# Binder design against CTD nuclear envelope phosphatase 1

## Sequences and site

Target, CTD nuclear envelope phosphatase 1: MMRMRCLLGLRTFVAFAAKLWSFSALLRWQICTVIQHQTVKRKIMVLDPDETLIHSHHDGVLRLTVWPGTPPDFILKVVIYKHPRPHVDFFLEVVSQWWELVVFIASMEIYGSAVADKLDNSRSILKRRYYGQHCTLELGSYIKDLSLVHSDLSSIVILDNSPGVYRSHPDKAITIKSWFSDPSDTTLLNLLPMLDALRFTADVRSVLSRNLHQYRFW

Starting binder, an 88-residue minibinder: MEPDRIRIQVEEGPAEGIVTVILSDRDDPSDSVTVIVDLSEVSRLLPTRASVIFYDKRLGINREVIYDYFINSDGDLEIDLYFYRLPQ

Co-folded model of the target and the binder:
Amino acid sequence: MMRMRCLLGLRTFVAFAAKLWSFSALLRWQICTVIQHQTVKRKIMVLDPDETLIHSHHDGVLRLTVWPGTPPDFILKVVIYKHPRPHVDFFLEVVSQWWELVVFIASMEIYGSAVADKLDNSRSILKRRYYGQHCTLELGSYIKDLSLVHSDLSSIVILDNSPGVYRSHPDKAITIKSWFSDPSDTTLLNLLPMLDALRFTADVRSVLSRNLHQYRFW
Amino acid sequence: MEPDRIRIQVEEGPAEGIVTVILSDRDDPSDSVTVIVDLSEVSRLLPTRASVIFYDKRLGINREVIYDYFINSDGDLEIDLYFYRLPQ
Repeated sequence: MMRMRCLLGLRTFVAFAAKLWSFSALLRWQICTVIQHQTVKRKIMVLDPDETLIHSHHDGVLRLTVWPGTPPDFILKVVIYKHPRPHVDFFLEVVSQWWELVVFIASMEIYGSAVADKLDNSRSILKRRYYGQHCTLELGSYIKDLSLVHSDLSSIVILDNSPGVYRSHPDKAITIKSWFSDPSDTTLLNLLPMLDALRFTADVRSVLSRNLHQYRFW
Repeated sequence: MEPDRIRIQVEEGPAEGIVTVILSDRDDPSDSVTVIVDLSEVSRLLPTRASVIFYDKRLGINREVIYDYFINSDGDLEIDLYFYRLPQ
């Protein structure tokens, strides 16, 4: 009688302790998830701005000049402006909190850095930048070498309107329609739910390659 | 090709770092010249860029177009095209 009541009390205590342990494991999982979100390095998004985030416009100005010596007949000045795609400032503000942003522009650094500076707009969100000297020539085409960006390719996503530039990494590309001037374009906003979900996948390649055209419902 | 009749068309080339400037007569698109501006070089120290020679039908002369470029204070690309006439 006494041993039976002691054993029943012990079993009740063990059952309660096991429930507390299971609850503690769930709580630790929730805390680890929060800490991992705040302290673990974000996945990398590689951005090619031309016709994806920005498009060039131009203006020509004629100058009539009289110069000493052998002057030109006339001088034509062409100014090329970069116009931002609709919602790009909001898009970059949001995704910079979710992803580490890297800009890859296959041009001279002096020109490419000016483009990146305009998109950054003094926010310090486009700090990592790669230029034309970081491309490799393959089969007559300049290919962006993503291995320079990160050795773990499972955590890199590419946002580009031209998938051919990343021939060795087609399963990491989010192909986006080219933008030229449409002020009603909402494409950048429409990508946000998918980009949020991709942060939590173990390998972005398995999601993007499997569902490239079949699961673009957003 | 007269300066007040020029239509300007700008295309970024098949490789990044190339800007193609197409200059055509407003009323005759076949009367055109194409200037290829190479932005891919980190250091270009030559005073003369690659130039294009074309026949100006309206004046009956050959012309040379020379370009230079820089990034202005607004961060925009400026390309200066200098039109010279060549002796016949």

All structures here are modelled, and every reported effect on binding rests on a computed interface score, not an experiment.

The site on the target combines a strand (D73 to K82), a proline-containing loop (P71, P72), nearby H58, and a loop and helix around A106, M108, I110 and Y111. The binder's strand 6 (D76 to R85) lies along the target strand: L77, I79, L81 and F83 form backbone hydrogen bonds with I80, V78, L76 and F74. Strand 1 of the binder brings I8 and V10 to H58, L76, V78 and I80, while binder L39 reaches M108 and Y111. Charge pairs link binder E12 to K82, D76 to K118, and both R63 and R85 to D73.

Each trial below starts from the best design so far.

## 1. I79L and L81Y

Trial 1 makes two replacements in strand 6, I79L and L81Y. With both in place, binding to the target is predicted to be weaker than for the best design so far, which stays unchanged.

Both positions keep their backbone hydrogen bonds, to target V78 and L76. L79 adds contact with I80, and Y81 touches V78 as well as L76. Elsewhere, binder E12 loses its hydrogen bond to S56 and its salt bridge with K82, and L77 loses Y111. The lost charge pair may outweigh the added contact, but the two replacements cannot be separated.

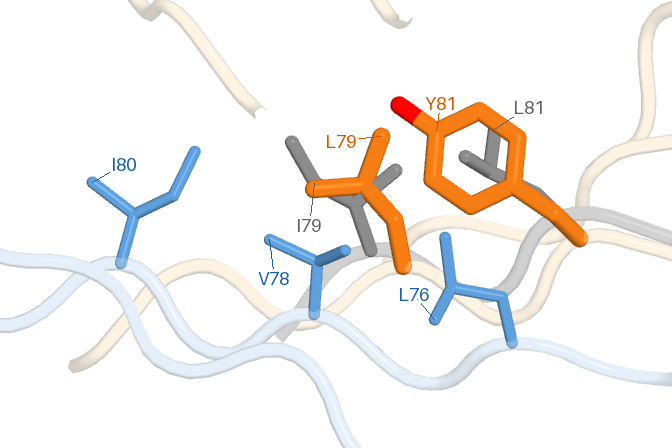
Close-up of I79L and L81Y, with the old side chains gray, the new ones orange and target residues L76, V78 and I80 blue. These views use one predicted model apiece and draw its polar contacts as dashes; the text goes by what most predictions agree on, which may be fewer bonds.

## 2. Q9N and L81D

Trial 2 pairs Q9N in strand 1 with L81D in strand 6. In the presence of both, predicted binding to the target appears strongly diminished, and the best design so far is kept.

Q9 makes only slight contact with target H58, whereas L81 rests against L76 and bonds to its backbone. The model finds no dependable pose for the variant, so its new contacts cannot be read. A likely reason for the drop is the negative charge of D81 in a place where leucine meets leucine, though Q9N is not tested alone.

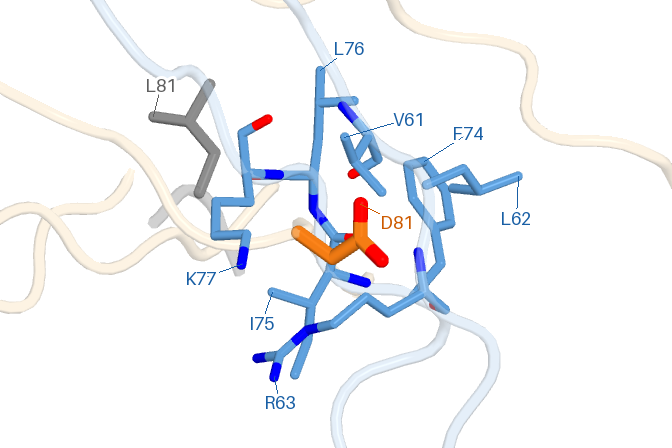
Close-up of L81D laid onto the earlier design's pose, near target residues F74, L76 and K77.

## 3. L81F and F83R

Trial 3 makes L81F and F83R, both in strand 6. Predicted affinity for the target after the two replacements: much reduced. Neither is carried forward.

Before the change, L81 covers target L76, and F83 covers F74 while sharing backbone hydrogen bonds with D73 and F74. Again no reliable pose emerges. F81 is still nonpolar, but R83 brings a positive charge to the nonpolar contact with F74, which may be the larger problem. The pairing leaves that unproven.

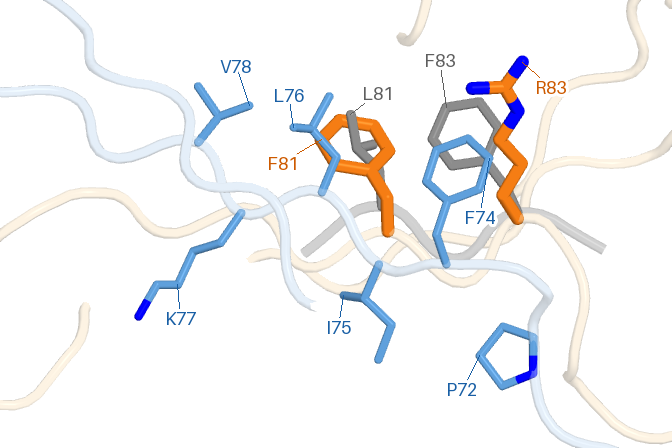
Close-up of L81F and F83R laid onto the earlier design's pose, near target residues F74, L76 and V78.

## 4. L39V and Y84I

Trial 4 combines L39V, in a loop, with Y84I, near the end of strand 6. Within the binder, this pair of changes is not predicted to alter affinity for the target, and the best design so far stays as it is.

V39 keeps contact with target Y111 but loses M108. I84 keeps P72 but loses P71, and L77 no longer reaches Y111. Both new side chains are smaller yet still nonpolar, which may be why the trimmed contacts cost so little overall.

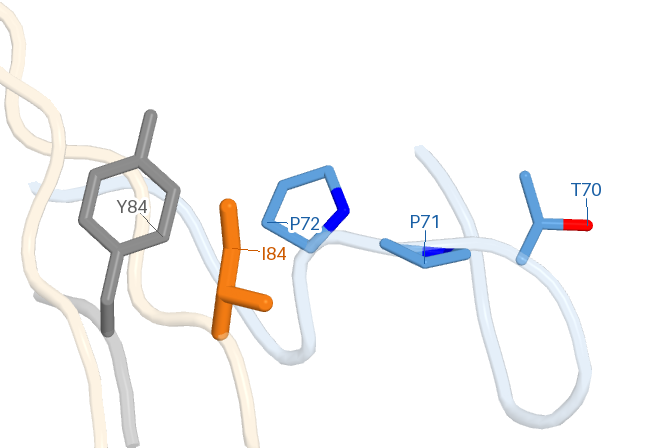
Close-up of Y84I beside target residues T70, P71 and P72.

## 5. V10A and N72Q

Trial 5 makes V10A in strand 1 and N72Q in strand 5. With both in place, binding to the target is predicted to be about the same as for the best design so far, which is retained.

A10 still meets target I80 but no longer H58. Position 72 has the same faint contact with V79 before and after. Around them, binder E12 gains Y111 and Y82 gains W67, while E78 loses V79. These small gains and losses may roughly cancel.

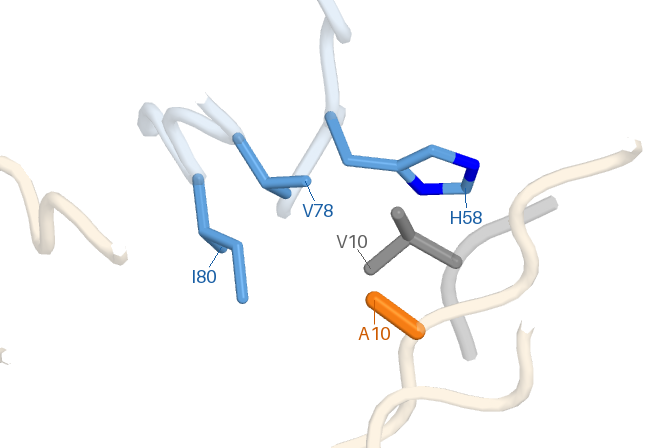
Close-up of V10A beside target residues H58, V78 and I80.

## 6. S73D and Y84L

Trial 6 makes S73D, in the loop before strand 6, and Y84L, within that strand. In the presence of both, predicted binding to the target appears enhanced, and this variant becomes the best design so far.

Position 73 has no lasting contact with the target before or after. L84 covers the same two prolines as tyrosine did, P71 and P72, and L77 loses Y111. The contacts therefore do not explain the gain, nor do they show which replacement brings it.

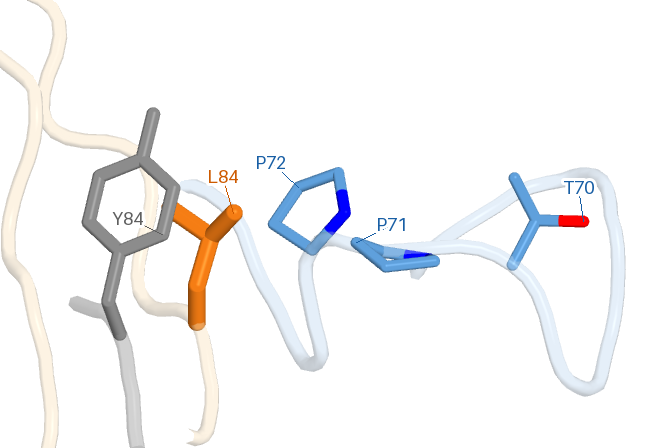
Close-up of Y84L beside target residues T70, P71 and P72.

## 7. L46N and L84Y

Trial 7 makes L46N, in a loop, and L84Y, which restores the starting tyrosine in strand 6. Predicted affinity for the target after the two replacements: improved. Both are carried forward, alongside D73.

Y84 lies against target P71 and P72, just as L84 did. Position 46 has no lasting target contact with either residue. Once more the listed contacts offer no reason for the improvement, and credit cannot be divided between the two positions.

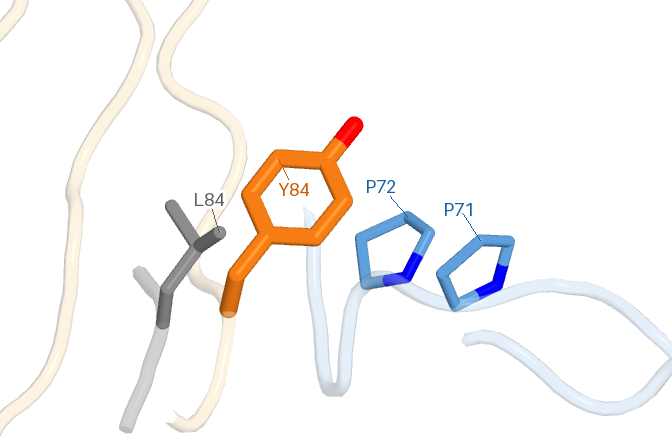
Close-up of L84Y beside target residues P71 and P72.

## 8. V10Y and I79D

Trial 8 pairs V10Y in strand 1 with I79D in strand 6. Within the binder, these changes are predicted to decrease affinity for the target sharply, and the best design so far stays in place.

V10 touches target H58 and I80, and I79 shares backbone hydrogen bonds with V78. The variant yields no trustworthy pose. D79 puts a negative charge next to nonpolar V78, and Y10 is much bulkier than valine. Either could plausibly disturb the fit, and the trial does not say which does.

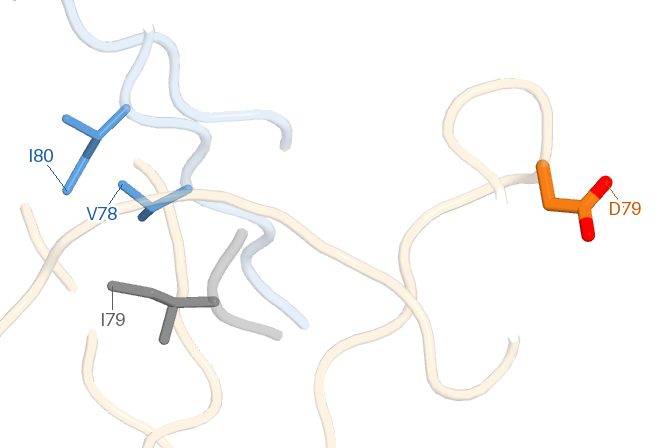
Close-up of I79D laid onto the earlier design's pose, near target residues V78 and I80.

## 9. L45N

Trial 9 makes a single replacement, L45N, in the loop next to N46. With it in place, binding to the target is predicted to be stronger than for the best design so far, and N45 is carried forward.

Neither leucine nor asparagine makes lasting contact with the target here. The changes appear elsewhere: binder E12 gains a hydrogen bond to Y111, P14 also meets Y111, and A15 meets A106, while R44 loses I110 and E78 loses V79. The effect, which belongs to L45N alone, may be indirect, through these neighbouring loop contacts.

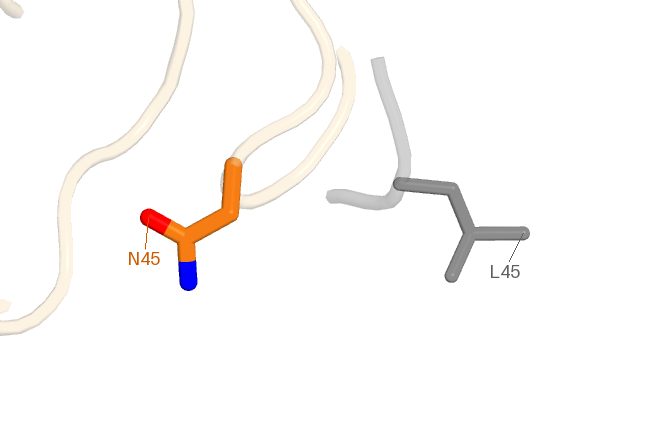
Close-up of L45N, with the old binder laid onto the new pose and no target residue close enough to be drawn.

## 10. Y82L and F83L

Trial 10 makes two neighbouring replacements in strand 6, Y82L and F83L. In the presence of both, predicted binding to the target appears unaffected, and the best design so far is kept.

L82 still touches target P72 and I75. L83 still covers F74 and keeps the backbone hydrogen bonds with D73 and F74. Leucine is nonpolar like the rings it replaces, so aromatic character seems not to be essential for the pair.

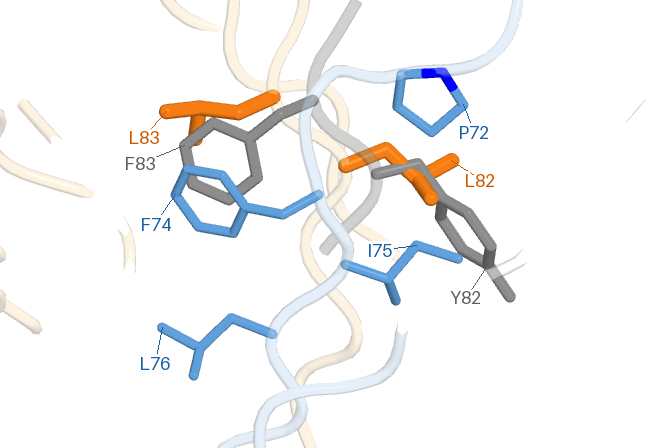
Close-up of Y82L and F83L beside target residues P72, F74, I75 and L76.

## 11. L77Y and L81W

Trial 11 makes L77Y and L81W in strand 6. Predicted affinity for the target after the two replacements: much reduced. The best design so far is unchanged.

On paper, Y77 gains: it keeps I80, adds contact with Y111 and forms a side-chain hydrogen bond to that residue's backbone. W81 keeps L76 and V78. In strand 1, however, I8 loses H58 entirely and V10 loses I80. The added bulk of two large aromatic residues may push strand 1 off its contacts.

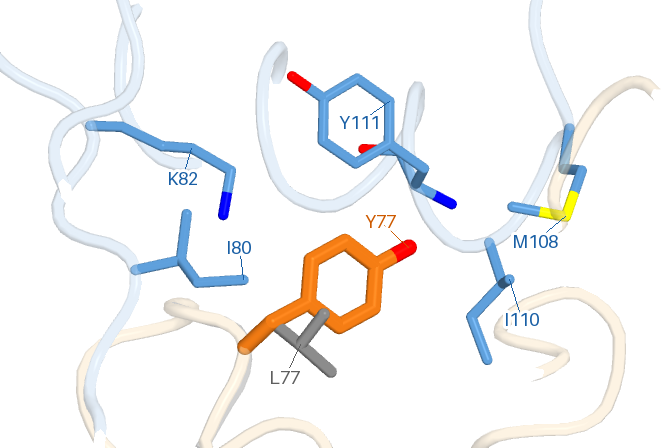
Close-up of L77Y beside target residues I80, M108, I110 and Y111.

## 12. L39Q

Trial 12 makes one replacement, L39Q, in a loop. Within the binder, it is predicted to decrease affinity for the target sharply, so L39 stays.

Q39 still touches target M108 and Y111, and its side chain adds a hydrogen bond to the backbone of M108. Nearby, P14 loses its backbone hydrogen bonds with M108 and its contact with Y111, and A15 loses A106. A polar amide probably suits this nonpolar spot poorly, and one new hydrogen bond does not make up for it.

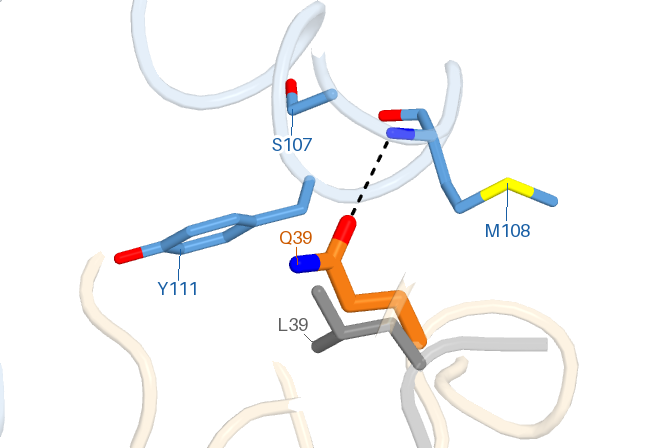
Close-up of L39Q beside target residues S107, M108 and Y111.

## 13. I8H and F83I

Trial 13 pairs I8H in strand 1 with F83I in strand 6. With both in place, binding to the target is predicted to be weaker than for the best design so far, which is retained.

I83 keeps every contact F83 had with D73 and F74. H8 forms a hydrogen bond to H58 and still touches V78, but loses L76. Binder L23 also loses L76, and I71 loses Y111. Polar histidine may cover the nonpolar strand less well than isoleucine, although the pair is not separated.

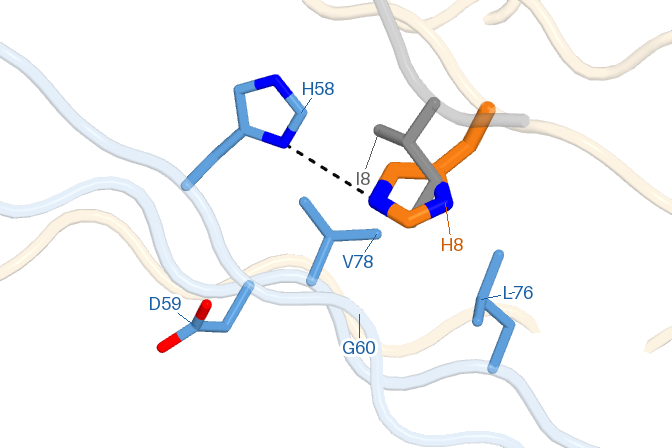
Close-up of I8H beside target residues H58, L76 and V78.

## 14. L23E

Trial 14 makes L23E, in strand 2. In the presence of this replacement, predicted binding to the target appears strongly diminished, and L23 is kept.

L23 rests against target L76, and E23 makes no lasting contact at all. Binder E12 also loses its hydrogen bond to S56, and P14 loses S107 and Y111. The likely cause is a charged side chain in place of a nonpolar one that covers L76.

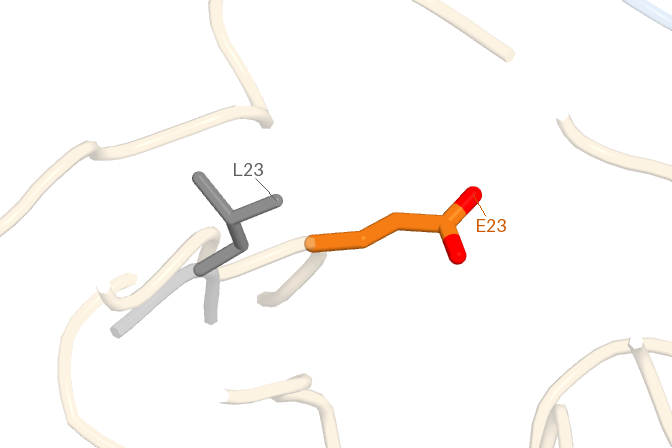
Close-up of L23E, with the old binder laid onto the new pose and no target residue close enough to be drawn.

## 15. L77N

Trial 15 makes L77N, in strand 6. Predicted affinity for the target after this replacement: greatly reduced. L77 stays.

L77 lies against target I80 and shares backbone hydrogen bonds with it. With N77 the model reaches no dependable pose, so the new contacts are unknown. Asparagine is smaller and polar, and probably a poor substitute for leucine against isoleucine.

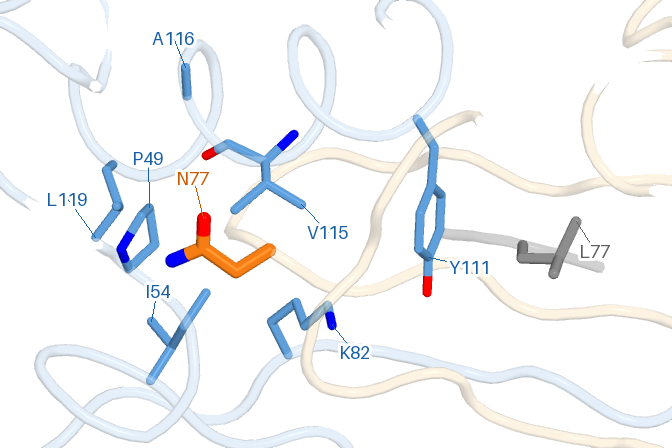
Close-up of L77N laid onto the earlier design's pose, near target residues K82, Y111 and V115.

## 16. E78Q

Trial 16 makes E78Q, in strand 6. Within the binder, the change is not predicted to alter affinity for the target, and E78 is retained.

E78 touches target K77 and forms a salt bridge with it. Q78 keeps the touch but, being neutral, loses the salt bridge, and binder I71 loses Y111. This charge pair seems to add little to the predicted binding.

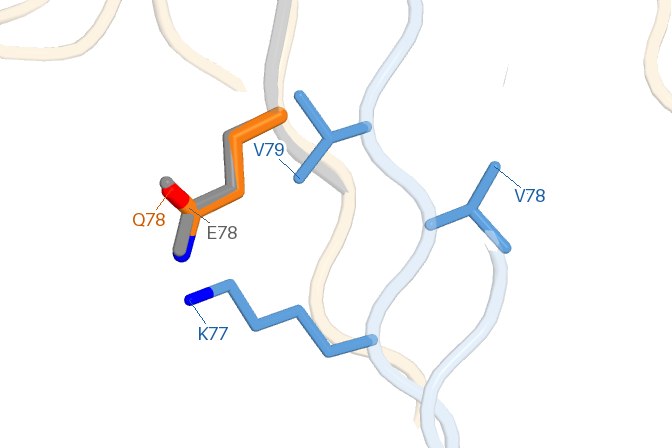
Close-up of E78Q beside target residues K77, V78 and V79.

## The overall best

The overall best is the design from trial 9. It differs from the start by L45N, L46N and S73D, and is predicted to bind far better.

Final binder: MEPDRIRIQVEEGPAEGIVTVILSDRDDPSDSVTVIVDLSEVSRNNPTRASVIFYDKRLGINREVIYDYFINDDGDLEIDLYFYRLPQ

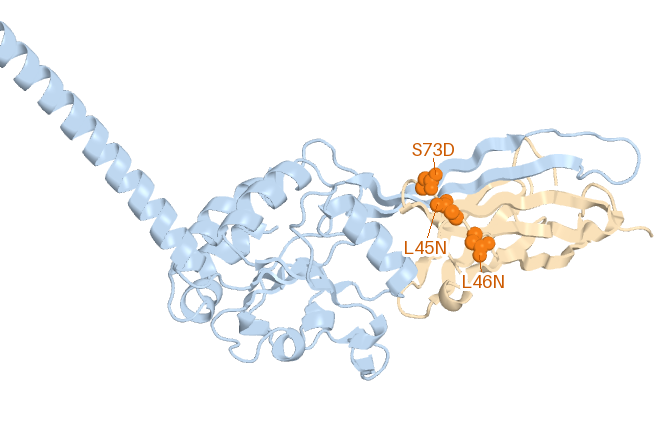
The whole final complex, with the target pale blue, the binder pale orange and the side chains that differ from the start shown as orange spheres.

## What this target wants from a binder

The predictions favor a nonpolar strand laid along target F74 to I80. Leucine at 77 is the clearest need there, since asparagine alone is heavily penalized. Leucine at 81 also looks valuable: tyrosine, aspartate, phenylalanine and tryptophan all do worse, though always beside a second replacement. Position 83 seems to accept leucine, while arginine there is suspect. L23 against L76 and L39 against M108 and Y111 should stay nonpolar, as glutamate and glutamine, each tested alone, cost a great deal.

Some positions look more forgiving. Tyrosine and leucine both cover P71 and P72 from position 84, alanine seems tolerable at 10, and the charge at 78 appears dispensable. Away from direct contact, asparagine at 45 is favored on its own evidence, whereas asparagine at 46 and aspartate at 73 are supported only in combination. Above all, the predictions advise against placing charged or polar side chains where the binder meets the target's nonpolar strand.